# An antibody Fv against a Brevundimonas phage tail protein

The binder covers a surface of a Brevundimonas phage tail protein made of short strands, a neighbouring helix, and a loop rich in aromatic, acidic and proline residues.

Target sequence: MTIFYSPNTGAFYDDAFWDAPLPADATEVTPERHAELLEATTTGQIVQAGEDGQPVAVDAPAPPPETLAVLARRRRDAEIIAVRWMVDRHRDEQALDAPTTLSAEGYRTVLLHIQALRDVPAQSGFPADIAWPVLPTAIETQTSGEDQND

Starting Fv: VH: EVQLVESGPALVKPTQTLTLTCSFSGFSLTTSTMALSWIRQPPGKALEWLALINYVDGKDYITYSSSLKTRLTISKDTSKSQVVLTMTNMDPVDTATYYCARRGFHLLLLIALFDLWGRGTLVTVSS VL: QPVLTQPPSASGTPGQRVTISCSGSSSDIDKLGISWYQQVPGTAPKLLIYGDSYRASGVPDRFSGSKSATSASLAISGLQSEDEADYYCAAFGKSLGNRWVFGGGTKLTVL

At the outset, the binder's CDR-H3 lies against target strand residues A11 to D14 and helix residues H34, L38 and T41. CDR-H2 meets the target loop from A20 to A24, and CDR-L3 meets it from D15 to D19. Numbering runs sequentially along each chain, and every residue called heavy-chain or light-chain belongs to the binder.

All structures and binding effects here come from a model, with nothing measured at the bench. Each trial alters the working design, the best one so far, and is compared with it.

## Heavy-chain S32→R

With heavy-chain S32→R, predicted affinity worsens. The serine hydrogen-bonds to target Y13 and rests against W18, while the arginine variant cannot be placed reliably. A long, charged side chain may fit poorly beside these rings, and the swap is dropped.

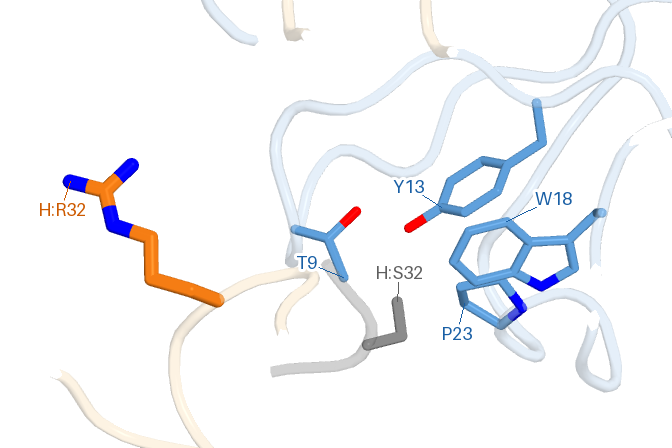
Heavy-chain S32→R is overlaid on the earlier pose, with the old side chain gray, the new one orange, and target T9, Y13, W18 and P23 blue. Here and below, any dashes link polar atoms that lie close in one sampled model; the description keeps to bonds found in a majority of the models.

## Heavy-chain L108→Q + L113→Y

The heavy-chain L108→Q + L113→Y variant may well bind less tightly, the model suggests, and is set aside. Heavy-chain L108 lies against target F12, L38, T41 and V47, whereas heavy-chain L113 has no consistent partner. The variant yields no dependable structure, and neither swap can be blamed alone.

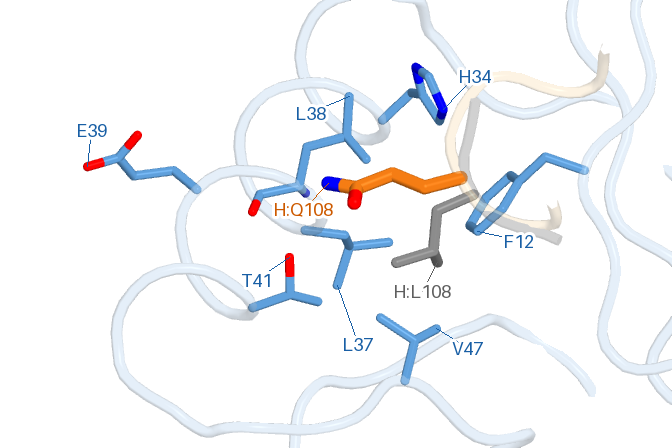
Heavy-chain L108→Q is overlaid on the earlier pose near target F12, H34, L38, T41 and V47.

## Heavy-chain S32→L

When heavy-chain S32→L is modelled, the complex is about as stable as before. Leucine trades serine's contacts with target Y13 and W18 for packing against T9, and light-chain W100 gains contact with target D19. The gains may offset the losses, and serine stays.

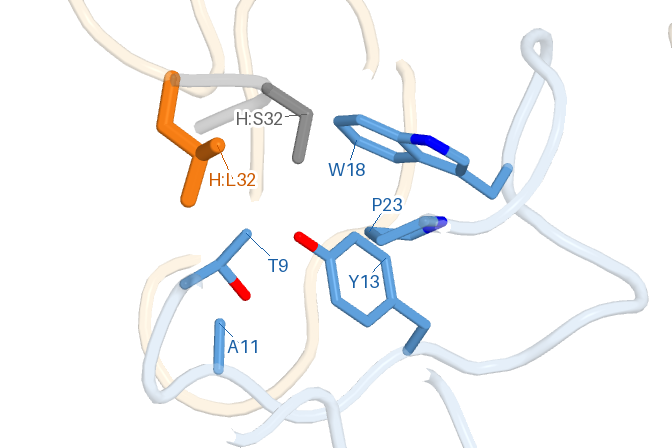
Heavy-chain S32→L appears with target T9, Y13 and W18.

## Heavy-chain Y61→H

Heavy-chain Y61→H seems not to matter for predicted binding. Tyrosine covers target A20 and P21, while the smaller histidine reaches only P21. CDR-H3 also loses contacts with target A11 and F12, and the structure does not explain why this costs so little. Tyrosine is retained.

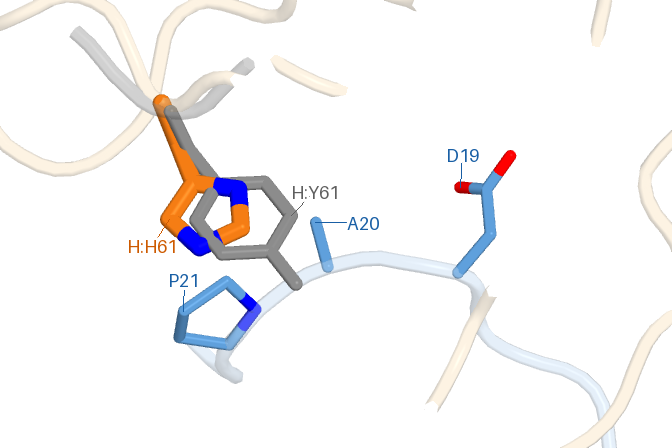
Heavy-chain Y61→H appears with target D19, A20 and P21.

## Heavy-chain Y61→L + L107→T

It would seem that heavy-chain Y61→L + L107→T leaves computed affinity lower, so both are discarded. In the working design, the tyrosine meets target A20 and P21, while the leucine touches target A11 and forms a backbone hydrogen bond with F12. The variant's placement is uncertain. Losing the ring or adding a beta-branched residue beside the target strand could each be responsible.

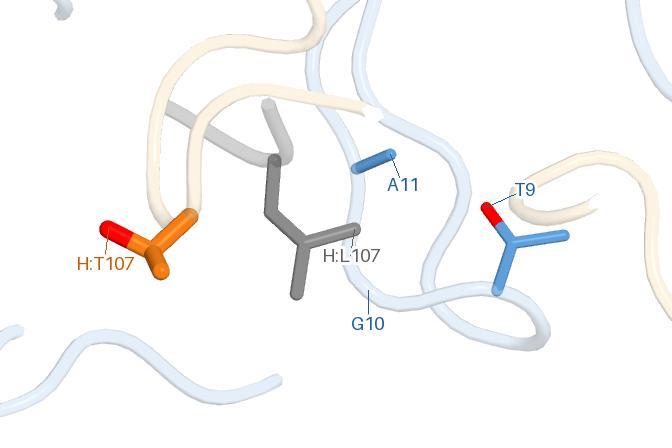
Heavy-chain L107→T is overlaid on the earlier pose near target T9, G10 and A11.

## Heavy-chain S32→I

With heavy-chain S32→I, predicted affinity is maintained. Isoleucine gives up the hydrogen bond to target Y13 but nestles among T9, Y13, W18 and P23. Broader packing need not mean a better design, and serine again stays.

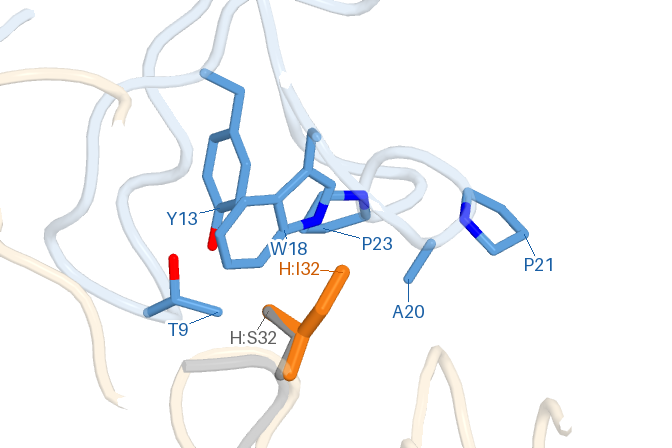
Heavy-chain S32→I appears with target T9, Y13, W18 and P23.

## Heavy-chain F105→H

Taken alone, heavy-chain F105→H is expected to tighten binding. Phenylalanine sits against target A11, Y13 and W18. Histidine keeps the aromatic neighbours and adds a hydrogen bond to the backbone of target F12. Elsewhere, heavy-chain L52 gains target D19, and heavy-chain D57 stops packing against target A24.

A smaller, more polar side chain plausibly suits a site where backbone groups lie beside aromatic rings. This variant becomes the working design.

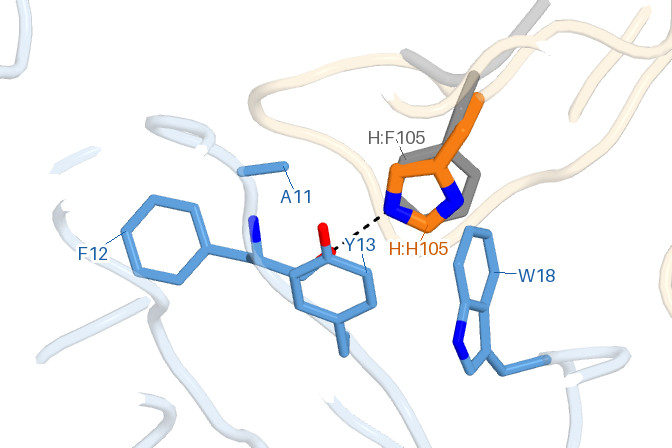
Heavy-chain F105→H appears with target A11, F12, Y13 and W18.

## Heavy-chain D57→F + light-chain K94→N

When heavy-chain D57→F + light-chain K94→N is modelled, the complex is greatly destabilized. The aspartate touches target P23 and hydrogen-bonds to the A24 backbone. The lysine forms a salt bridge with target D15 and a backbone hydrogen bond with A16. No credible arrangement emerges for the variant, which is rejected. Lost polar pairing at either site, or the added bulk, may be the cause.

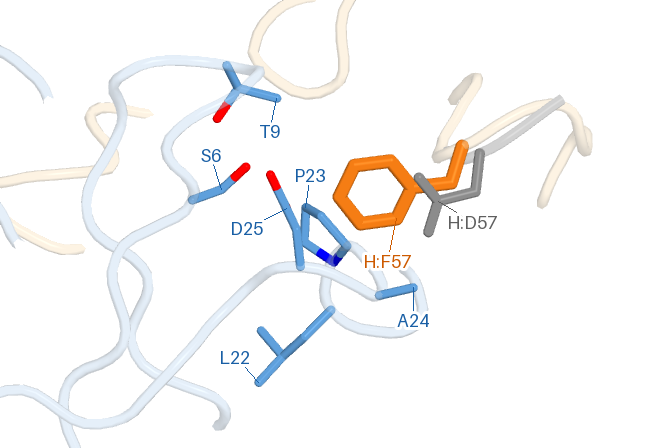
Heavy-chain D57→F is overlaid on the earlier pose near target P23, A24 and D25.

## Heavy-chain H105→N

Heavy-chain H105→N seems to make little difference to predicted binding. Asparagine loses the bond to target F12 and only grazes W18. The binder shifts, gaining packing at target P21 and A24, losing some at A11, and changing partners at D19. These changes may compensate, and histidine's hydrogen bond looks dispensable. Histidine remains in the working design.

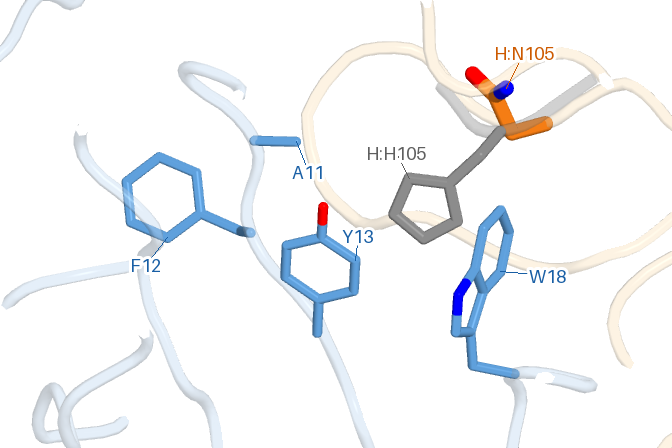
Heavy-chain H105→N appears with target F12, Y13 and W18.

## Heavy-chain V56→L

It would seem that heavy-chain V56→L lowers modelled affinity. Valine rests on target P23, whereas leucine meets P21. Next door, heavy-chain D57 loses both target P23 and its bond to A24, and heavy-chain Y61 loses target A20. The longer side chain probably unseats CDR-H2, so valine is kept.

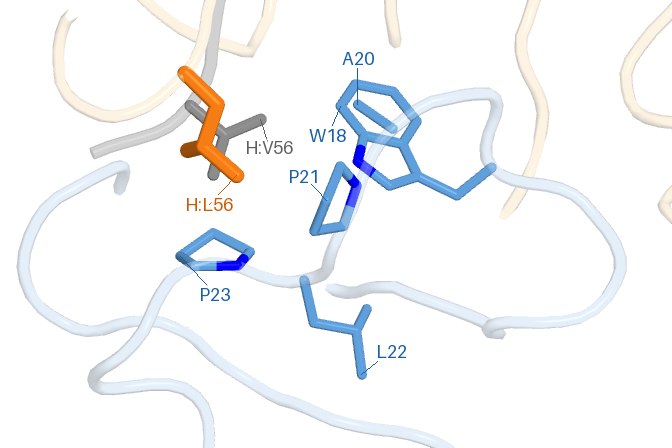
Heavy-chain V56→L appears with target A20, P21 and P23.

## Heavy-chain L108→D + L109→F

With heavy-chain L108→D + L109→F, predicted affinity holds steady. Aspartate keeps leucine's backbone bond to target H34 and its contact with L38, but gives up F12, T41 and V47. Phenylalanine meets target M1 and H34 in place of L38. Further along, heavy-chain I111 and A112 engage target F17, perhaps making up for the lost hydrophobic packing. Neither swap is carried forward.

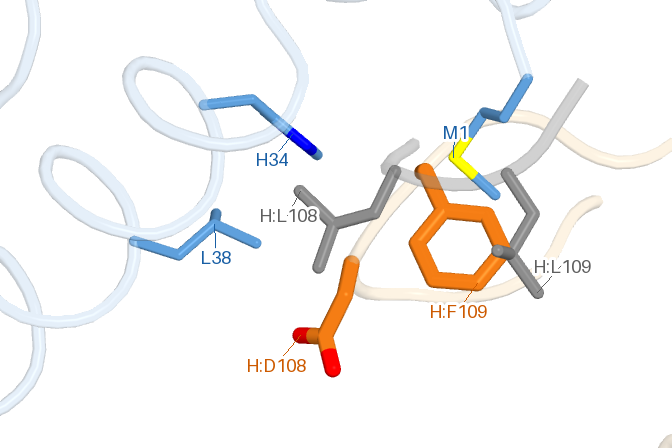
Heavy-chain L108→D + L109→F appears with target M1, H34 and L38, the old binder overlaid on the new pose.

## Heavy-chain T33→L + D57→W

The heavy-chain T33→L + D57→W variant is predicted to bind far less tightly and is dropped. Threonine only brushes target T9, A11, Y13 and W18, while aspartate bonds to the target A24 backbone. The model finds no trustworthy placement for the variant. A large aromatic at heavy-chain 57 again accompanies a large loss, though the companion swap prevents firm attribution.

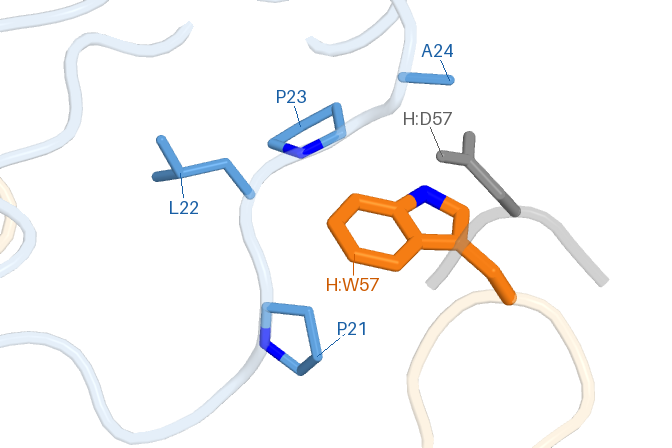
Heavy-chain D57→W appears with target P21, L22, P23 and A24.

## Heavy-chain S32→P + N54→V

When heavy-chain S32→P + N54→V is modelled, the complex is stabilized. Serine has no stable contact in the current working design, whereas proline settles against target T9 and W18. Valine keeps asparagine's contact with target A20 but loses its hydrogen bond to D19. Nearby, heavy-chain V56, D57 and R103 gain packing against target P21, A24 and D19, respectively, while heavy-chain L52 and Y61 lose some.

Proline may stiffen CDR-H1, and valine may suit the nonpolar alanine, but their contributions cannot be separated. Both enter the working design.

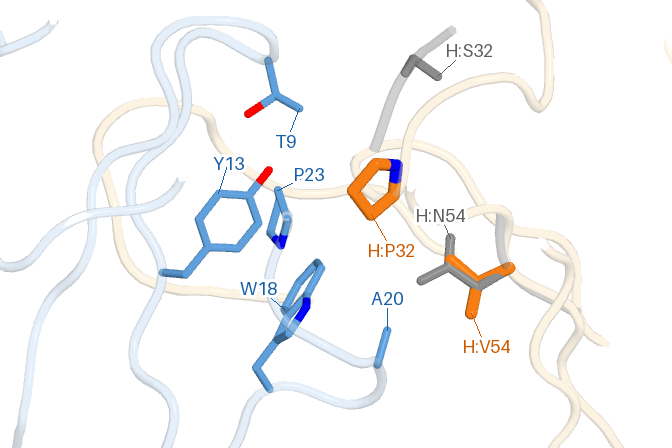
Heavy-chain S32→P + N54→V appears with target T9, W18 and A20, the old binder overlaid on the new pose.

## Heavy-chain A112→S

Heavy-chain A112→S seems to help predicted binding and is adopted. Alanine skims target W18 and D19, and serine skims only W18, so direct contacts do not explain the gain. Elsewhere, light-chain K31 and L32 now meet target F17 and heavy-chain L52 regains target D19, while heavy-chain V56 leaves target P21. The hydroxyl may act indirectly, by adjusting how the loops sit.

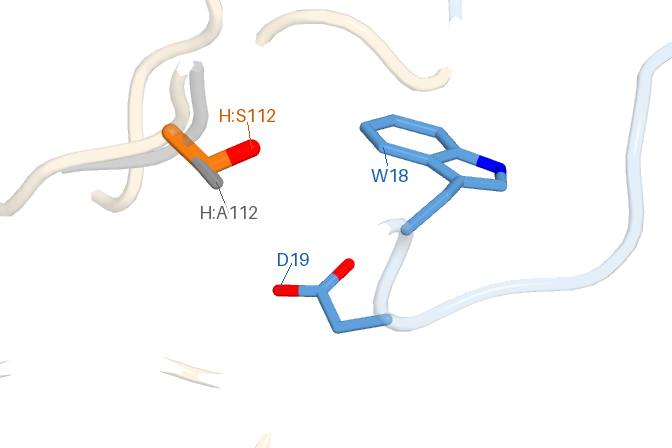
Heavy-chain A112→S appears with target W18 and D19.

## Heavy-chain L107→P

It would seem that heavy-chain L107→P leaves computed affinity where it was. Proline preserves both the contact with target A11 and the backbone bond with F12. Proline has no amide hydrogen, so that bond presumably uses its carbonyl. Leucine stays.

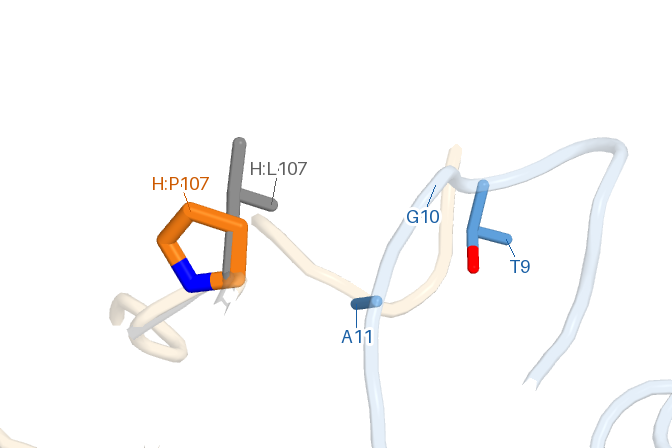
Heavy-chain L107→P appears with target T9, G10 and A11.

## Light-chain G33→A

With light-chain G33→A, predicted affinity is essentially unchanged. Glycine has no lasting contact, and alanine's methyl just reaches target F17. Light-chain K31 and L32 lose that ring, and light-chain K94 loses its backbone bond to target A16, suggesting that these contacts are not essential. Glycine is retained.

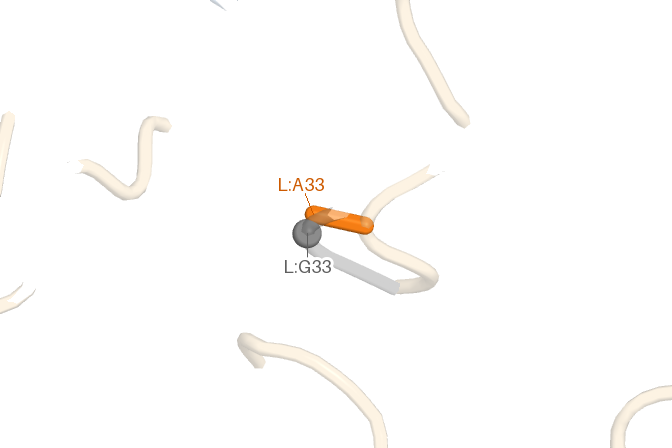
Light-chain G33→A appears with no target residue near enough to draw.

## Heavy-chain L110→G

Taken alone, the heavy-chain L110→G variant may well bind as tightly as the working design, according to the model. Leucine spans target I3, F12, Y13, D14 and H34, while glycine offers only a backbone hydrogen bond with D14. However, heavy-chain I111 now leans on target F17, and heavy-chain S112 bonds to that residue's backbone. A more flexible loop may replace side-chain packing with backbone pairing. The swap is not kept.

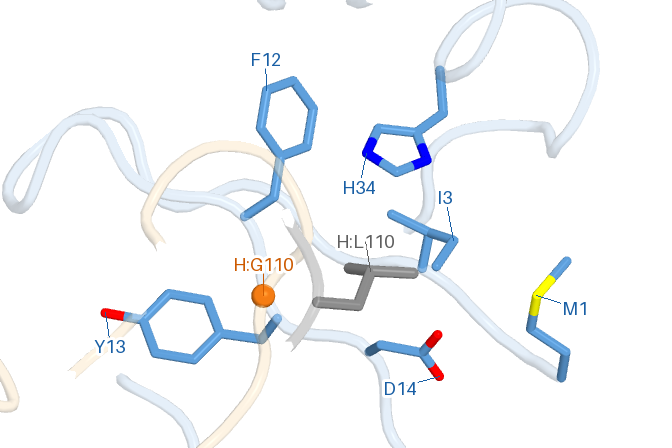
Heavy-chain L110→G appears with target I3, F12, Y13, D14 and H34.

## The resulting design

The best design carries heavy-chain S32→P + N54→V + F105→H + A112→S. Its interface is modelled with confidence, and it is predicted to bind far better than the start.

Final Fv: VH: EVQLVESGPALVKPTQTLTLTCSFSGFSLTTPTMALSWIRQPPGKALEWLALIVYVDGKDYITYSSSLKTRLTISKDTSKSQVVLTMTNMDPVDTATYYCARRGHHLLLLISLFDLWGRGTLVTVSS VL: QPVLTQPPSASGTPGQRVTISCSGSSSDIDKLGISWYQQVPGTAPKLLIYGDSYRASGVPDRFSGSKSATSASLAISGLQSEDEADYYCAAFGKSLGNRWVFGGGTKLTVL

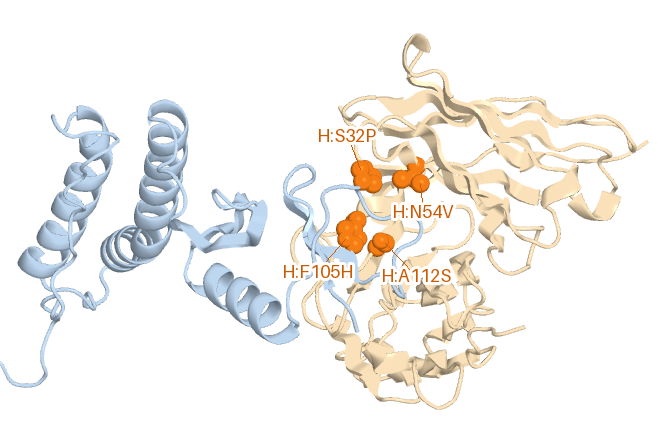
The whole final complex shows the target in pale blue, the binder in pale orange, and side chains that differ from the start as orange spheres.

## What this target wants

The predictions favor a CDR-H3 that follows the target strand, with heavy-chain 107 pairing through its backbone with target F12 and heavy-chain R103 forming a salt bridge with target D19. Beside target Y13 and W18, they prefer a compact polar residue at heavy-chain 105, where asparagine does about as well as histidine. They also favor proline at heavy-chain 32 together with valine at 54, and serine at 112. The light chain covers target F17, including through the ring of light-chain F92.

Near target P23 and A24, the predictions favor keeping heavy-chain V56 and D57. They argue against leucine at heavy-chain 56 and arginine at 32. Large aromatics at heavy-chain 57 also look risky, although they appear only in paired swaps, and the heavy-chain pairs L108→Q + L113→Y and Y61→L + L107→T are best avoided. The leucines at heavy-chain 108 to 110 pack broadly, yet some drastic replacements are tolerated, in each case alongside new contacts with target F17.